The target is glutaredoxin.

Target sequence: MPAVRMYSTRICPYCMMAERLLNQKGVQVEKILIDHDREQMQKMIELTQRRTVPQIFIGEYHVGGYDDLVALEVAGKLDELLKAD

Starting binder sequence: SKEEIRKKFKEVFDDIINAYENGEPSKKMKEFNSIIHAFNAYLGEKSEEKYERLEKLSKLPLEEMIYELAKELREIALEEDVEEIDKKLKENFQ

Predicted complex (target, then binder):
Amino acid sequence: MPAVRMYSTRICPYCMMAERLLNQKGVQVEKILIDHDREQMQKMIELTQRRTVPQIFIGEYHVGGYDDLVALEVAGKLDELLKAD
Amino acid sequence: SKEEIRKKFKEVFDDIINAYENGEPSKKMKEFNSIIHAFNAYLGEKSEEKYERLEKLSKLPLEEMIYELAKELREIALEEDVEEIDKKLKENFQ
Repeated sequence: MPAVRMYSTRICPYCMMAERLLNQKGVQVEKILIDHDREQMQKMIELTQRRTVPQIFIGEYHVGGYDDLVALEVAGKLDELLKAD
Repeated sequence: SKEEIRKKFKEVFDDIINAYENGEPSKKMKEFNSIIHAFNAYLGEKSEEKYERLEKLSKLPLEEMIYELAKELREIALEEDVEEIDKKLKENFQ
């Protein structure tokens, strides 16, 4: 299964909701905290062109934020991404 | 314009608080999430103590954390430079 990473802050309801959804799929999420970490925040901005959390990656695929994750689940595509080799 | 900004934030916080108290879904969760990001950025620069106070809420179950966070941010907005917080919010195009 591909690694799942999420840029997050310590206080982030959407990050917690995204993690809960992914945990329900049996996936452990590697959280990358950007609080007080300008290097990680800058890396997130460079990779995504976004300044907001969450930013979710499944392997090298940039999902986006919580709304984007939910859209994949609703479309029935999230399980396929999580099973990709 | 500080008073207008505080009113804008309060409307979002009150929606979250009222939704929890009435057992209903929030109508402004997306706006709330954006405002949290702005407060996190501001407090991370200006007040480690207030940032740590909010961080303790993350130990609560999600729905309780959202409720307590909205109440705490409402109080913090009375004490802090909401114009600077709003500037950080606009940098995220929300």

Nothing here is measured; every structure and every effect on binding is a computed prediction.

## Leu69 to Tyr

Leu69, in binder helix 4, rests against the target's Ile11 and Pro13. If the binder carried Tyr here, would binding get stronger?

Prediction: No, it would stay about the same, so the starting design stands. Tyr69 keeps Ile11 but loses Pro13. Elsewhere the binder gains contacts with target Cys12 and Tyr14 and gives up others, including the hydrogen bonds from its Asn40. These shifts may offset each other.

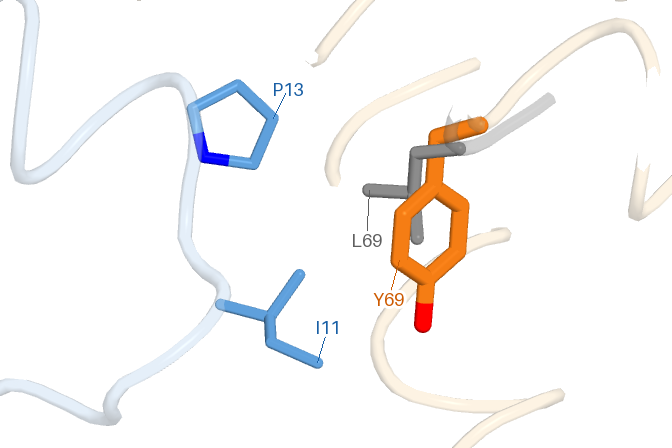
Leu69 to Tyr beside target Ile11 and Pro13, with the old side chain gray, the new one orange and target residues blue. These views use one predicted model apiece and draw its polar contacts as dashes; the discussion ignores those that don't recur across predictions.

## Leu54 to Phe

Leu54, in binder helix 3, also touches target Ile11. Is Leu54 to Phe a neutral change for binding?

Prediction: Yes, it is neutral, and Leu54 stays. The ring meets the same Ile11, so the extra hydrophobic bulk apparently finds nothing more to cover.

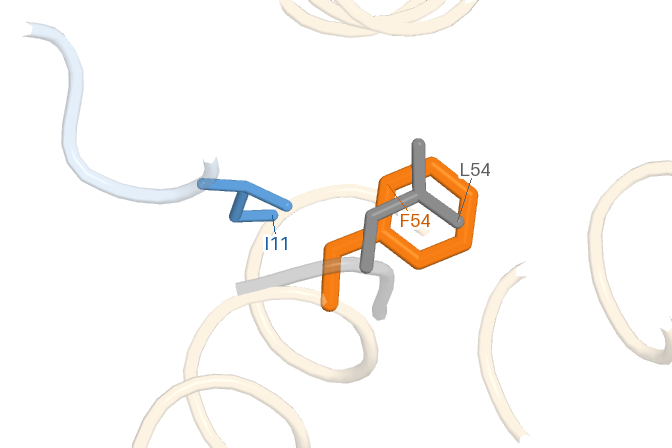
Leu54 to Phe beside target Ile11.

## Phe32 to Asn

Phe32, in binder helix 2, has no lasting contact with the target. Could Phe32 to Asn boost affinity?

Prediction: No, it likely reduces binding sharply, and Phe32 stays. The variant cannot be placed reliably on the target, so there are no contacts to interpret. Phe32 may support the binder's own hydrophobic core, a job that a small polar side chain would do poorly.

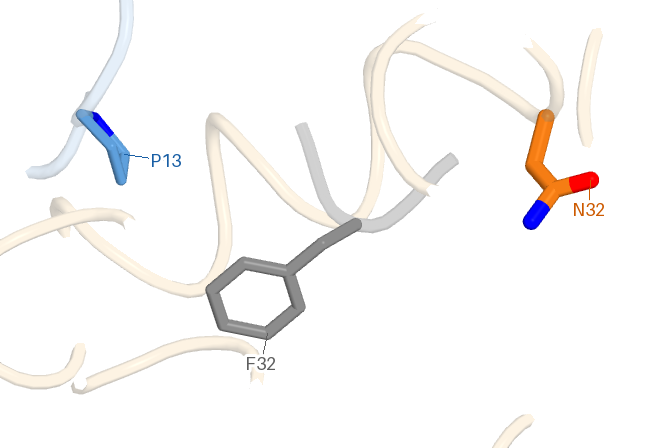
Phe32 to Asn near target Pro13, with the variant superimposed on the earlier design's pose.

## Leu54 to Tyr

Binder Leu54, which lies against target Ile11, now becomes Tyr. Does binding go up, go down or stay flat?

Prediction: Flat, so the change is set aside. Tyr54 still touches Ile11. The binder adds contacts with target Tyr14 and Arg20, while its Tyr51 leaves Ile11 and its Leu69 leaves target Pro13. Neither aromatic replacement seems to offer more than leucine.

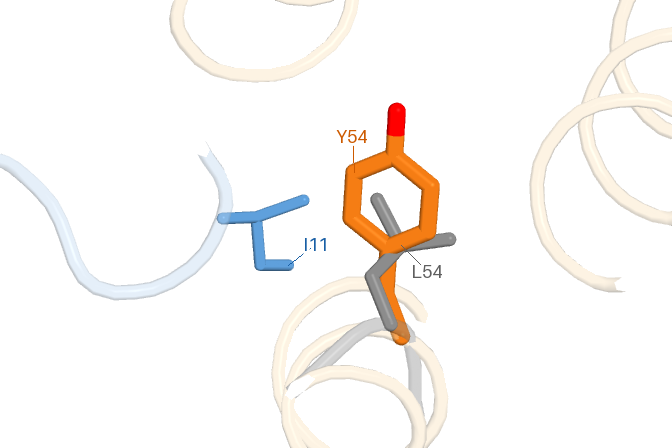
Leu54 to Tyr beside target Ile11.

## Tyr51 to His

Tyr51, in binder helix 3, touches target Ile11 and hydrogen bonds to target Asp35. Could Tyr51 to His weaken the interaction?

Prediction: Unlikely; it should stay similar, and Tyr51 is retained. His51 keeps Ile11 and exchanges the Asp35 bond for packing and a hydrogen bond with target Arg10, plausibly an even trade.

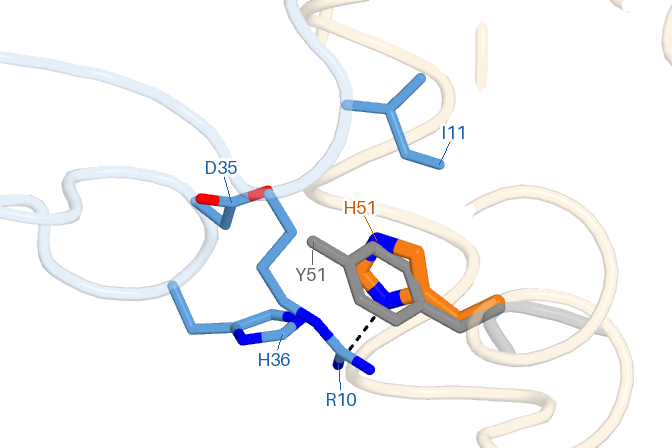
Tyr51 to His among target Arg10, Ile11, Asp35 and His36, with the old binder superimposed on the new pose.

## Met29 to Ile

Met29, in binder helix 2, leans on target Tyr14. With Ile in its place, would binding get stronger?

Prediction: No, it would stay about the same, and Met29 remains. The shorter, branched Ile only grazes Tyr14, which suggests that close packing from this position contributes little.

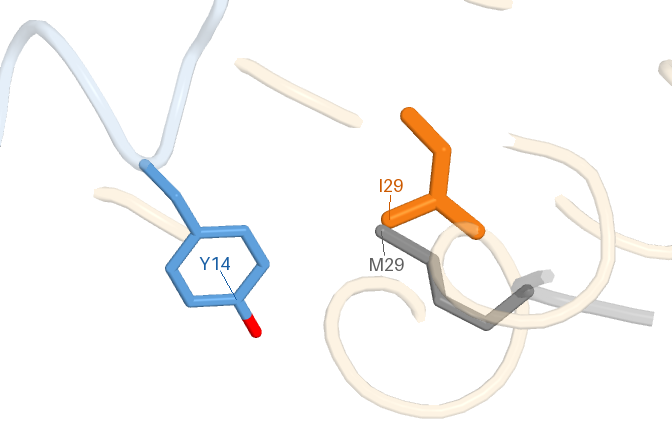
Met29 to Ile beside target Tyr14, with the old binder superimposed on the new pose.

## Lys30 to Glu

Lys30, in binder helix 2, makes no consistent target contact in the starting design. Is Lys30 to Glu, a charge reversal, neutral for binding?

Prediction: Yes, it is neutral, and Lys30 stays. The backbone of Glu30 hydrogen bonds to target Tyr14, but its negative side chain sits near target Asp67, and binder Asn40 loses its bond to target Thr9. Gain and cost may cancel.

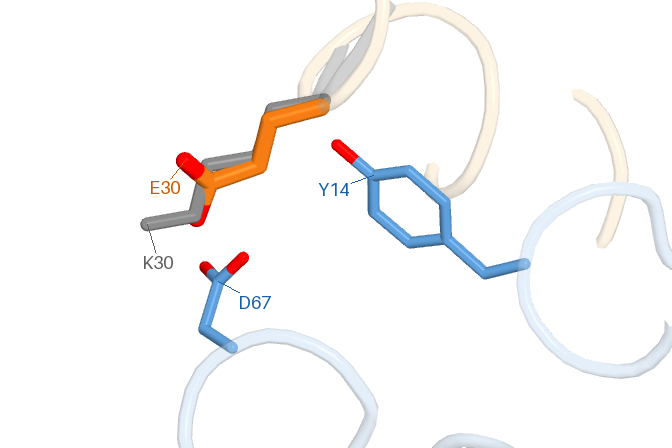
Lys30 to Glu beside target Tyr14 and Asp67.

## Lys90 to Tyr

Lys90, in binder helix 5, does not engage the target. Could Lys90 to Tyr boost affinity?

Prediction: No, binding likely stays level, and the change is dropped. Tyr90 finds no target partner either, and it is probably too far from the interface to matter.

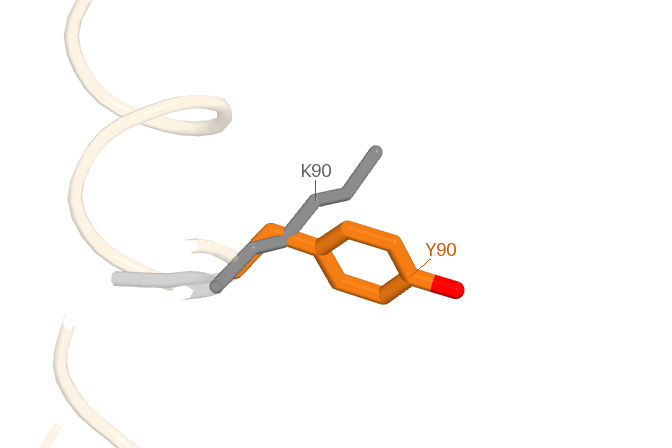
Lys90 to Tyr, with no target residue near enough to show.

## Asn33 to His

Asn33, in binder helix 2, only brushes target Tyr14 and Val53. Up, down or flat: how does Asn33 to His affect binding?

Prediction: Up, and this becomes the best design so far. His33 packs against target Pro13 and Tyr14 and hydrogen bonds to the Tyr14 backbone. A polar ring probably suits this spot because it supplies both surface and a bonding group. Binder Lys30 and Leu62 also gain contacts, while binder Asn40 and Leu54 lose theirs.

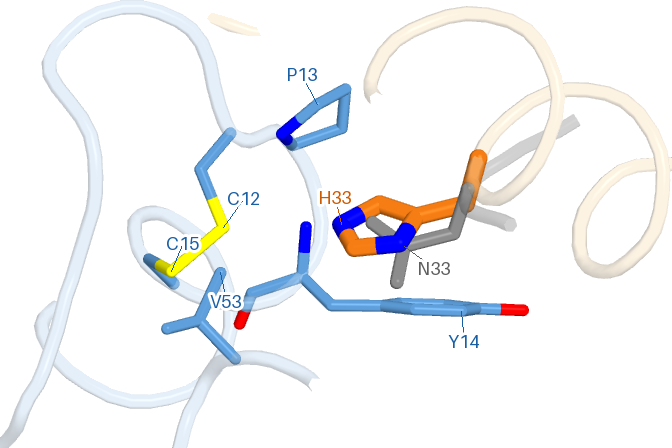
Asn33 to His among target Cys12, Pro13, Tyr14, Cys15 and Val53.

## Glu63 to Asp

In the design carrying His33, Glu63 of binder helix 4 forms a salt bridge with target Arg20. Could Glu63 to Asp weaken the interaction?

Prediction: Yes, it likely weakens it, so Glu63 stays. Asp63 has no stable target contact. It keeps the charge but is one carbon shorter, which points to lost reach as the cause.

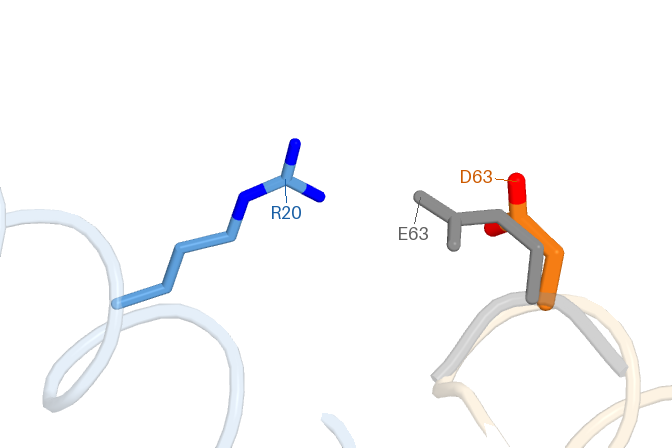
Glu63 to Asp beside target Arg20.

## Leu62 to Gln

Leu62, in binder helix 4, nestles among target Pro13, Met16, Met17 and Arg20. If the binder carried Gln here, would binding get stronger?

Prediction: No, it would weaken instead, and Leu62 is kept. Gln62 touches only Met17, and binder Glu63 loses its salt bridge, although helix 2 gains some contacts. A polar amide is probably a poor match for this largely hydrophobic patch.

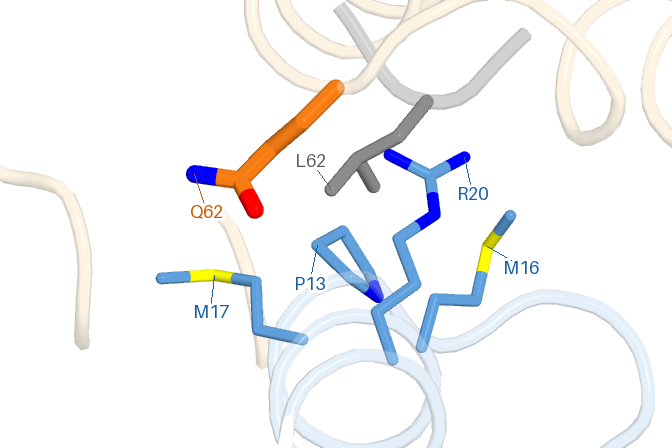
Leu62 to Gln among target Pro13, Met16, Met17 and Arg20.

## Glu63 to Asn

Binder Glu63 pairs with the positive charge of target Arg20. Is Glu63 to Asn a neutral change for binding?

Prediction: No, it is detrimental, and Glu63 again stays. Asn63 loses touch with the target. Asp and Asn differ in charge but fare alike, so their short length may be the shared problem.

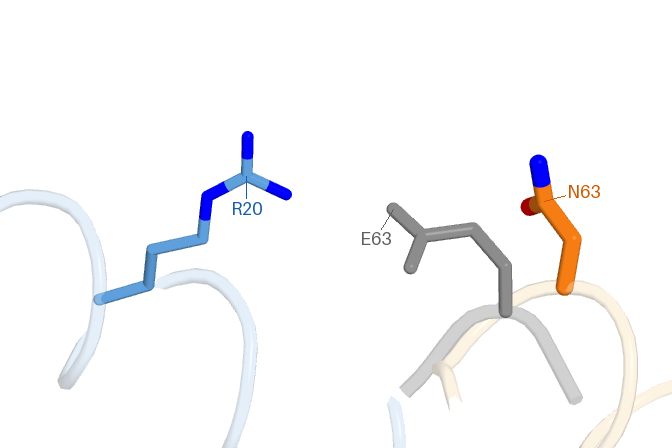
Glu63 to Asn beside target Arg20.

## Phe93 to Gly

Phe93, in a loop at the binder's end, makes only glancing contact with target Thr52. Could Phe93 to Gly boost affinity?

Prediction: No, binding likely stays level, and Phe93 remains. Gly93 has no lasting target contact, while binder Asn40 regains its bond to the backbone of target Ile11. The ring seems to add little to the interface.

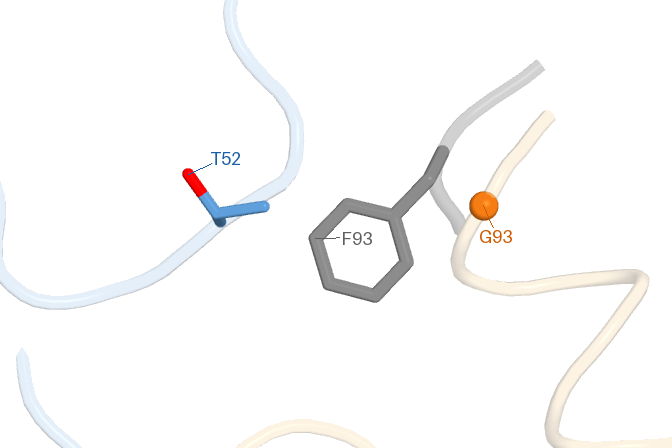
Phe93 to Gly beside target Thr52.

## His37 to Gln

His37, in binder helix 2, scarcely reaches target Thr9 and Val53. Does His37 to Gln move binding up, move it down or leave it flat?

Prediction: Up, so Gln37 joins His33 in the best design so far. It lies against target Thr52 and hydrogen bonds to the Val53 backbone. The flexible amide may meet this loop at an angle the ring cannot. Binder His33 also gains target Cys12, and binder Asn40 bonds to the backbone of target Ile11.

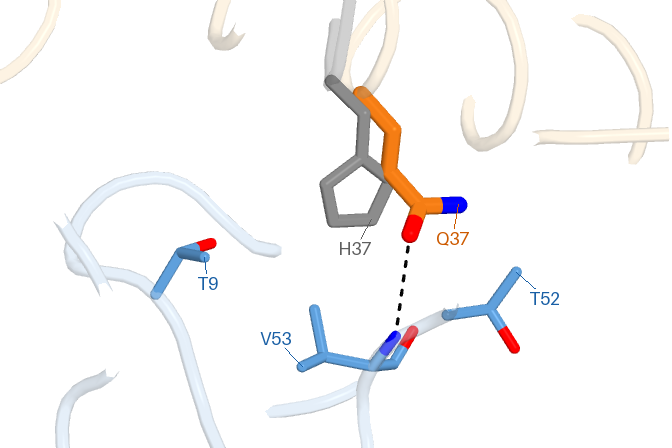
His37 to Gln among target Thr9, Thr52 and Val53.

## Lys30 to Tyr

Binder Lys30 now touches target Tyr14 and forms a salt bridge with target Asp67. Could Lys30 to Tyr weaken the interaction?

Prediction: Unlikely; it should stay similar, and Lys30 is retained. Tyr30 packs against both residues, and its broad surface may make up for the lost charge pair.

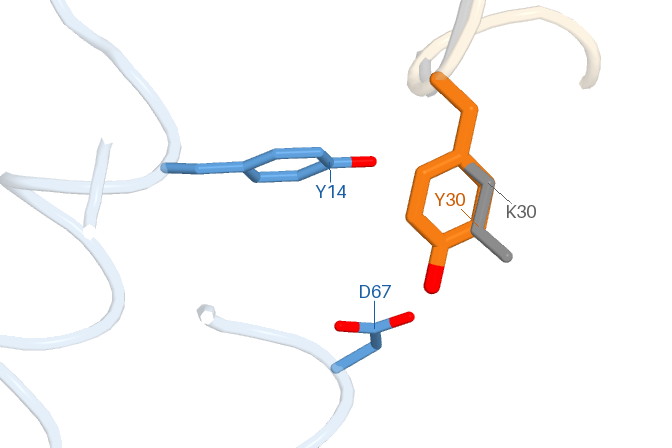
Lys30 to Tyr beside target Tyr14 and Asp67.

## His33 to Asn

Binder His33 now contacts target Cys12, Pro13 and Tyr14 and hydrogen bonds to the backbone of target Val53. If it returned to Asn, would binding get stronger?

Prediction: No, it would weaken, so His33 stays. Asn33 touches Tyr14 and bonds to its backbone but misses the other partners. The ring's wider coverage appears to matter even with Gln37 present.

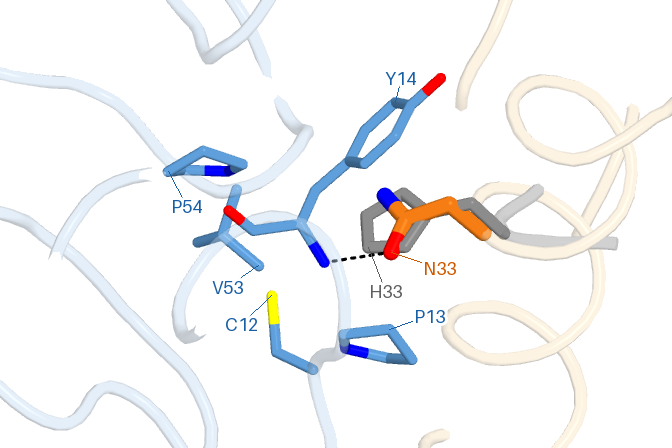
His33 to Asn among target Cys12, Pro13, Tyr14, Val53 and Pro54.

## Gly44 to Ile

Gly44, in binder helix 2, makes only faint contact with target His36. Is Gly44 to Ile neutral for binding?

Prediction: No, it is strongly beneficial, and Ile44 is carried forward. The new side chain presses against target Asp35 and His36. It probably fills a space that glycine leaves empty, and replacing a flexible glycine may also steady the helix.

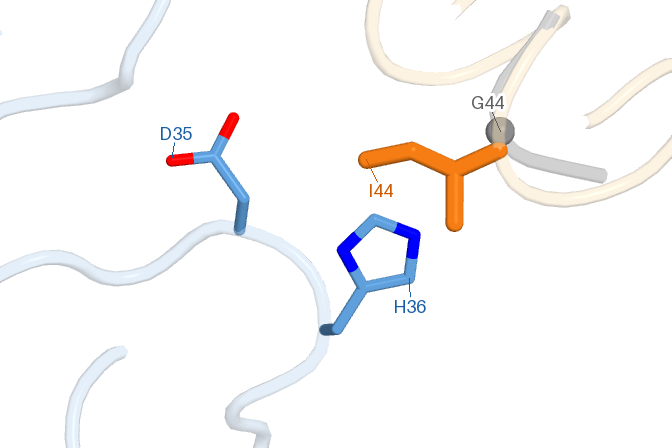
Gly44 to Ile beside target Asp35 and His36.

## Glu63 to Tyr

With Ile44 in place, binder Glu63 still forms its salt bridge with target Arg20. Could Glu63 to Tyr boost affinity?

Prediction: No, binding likely stays level, and Glu63 remains. Tyr63 only skims Arg20, so the salt bridge appears dispensable here. The contacts do not explain why Tyr is tolerated when Asp and Asn are not; its size or the improved interface elsewhere may help.

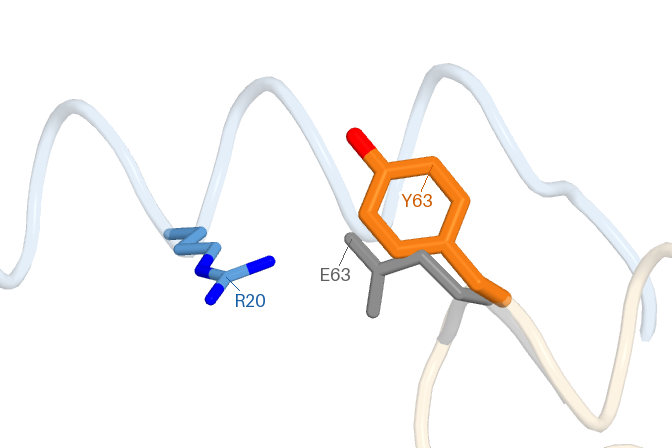
Glu63 to Tyr beside target Arg20.

## What the target wants

The best design overall combines Asn33 to His, His37 to Gln and Gly44 to Ile, and it is predicted to bind far better than the start.

Final binder sequence: SKEEIRKKFKEVFDDIINAYENGEPSKKMKEFHSIIQAFNAYLIEKSEEKYERLEKLSKLPLEEMIYELAKELREIALEEDVEEIDKKLKENFQ

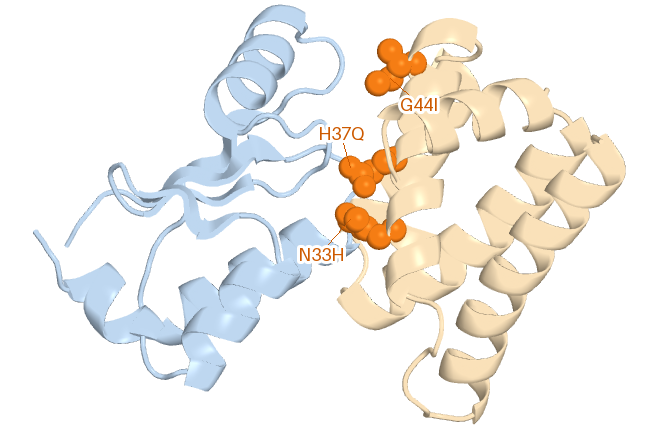
The final complex, with the target pale blue, the binder pale orange and the side chains that differ from the start as orange spheres.

The predictions favor turning glancing contacts along binder helix 2 into close ones. That means a polar ring, His33, against target Cys12 and Tyr14; a flexible amide, Gln37, bonding to the backbone of target Val53; and a branched hydrophobic side chain, Ile44, against target Asp35 and His36. On binder helix 4, they favor hydrophobic Leu62 over target Met16 and Met17, and a longer side chain, Glu or Tyr, at position 63 near target Arg20.

Binder Tyr51, Leu54 and Leu69 surround target Ile11 and, like binder positions 29 and 30, accept the replacements tried without predicted gain. The predictions argue against Asn at binder position 33, polar Gln at 62, short Asp or Asn at 63 and, above all, Asn in place of Phe32, which seems to support the interface from within the binder.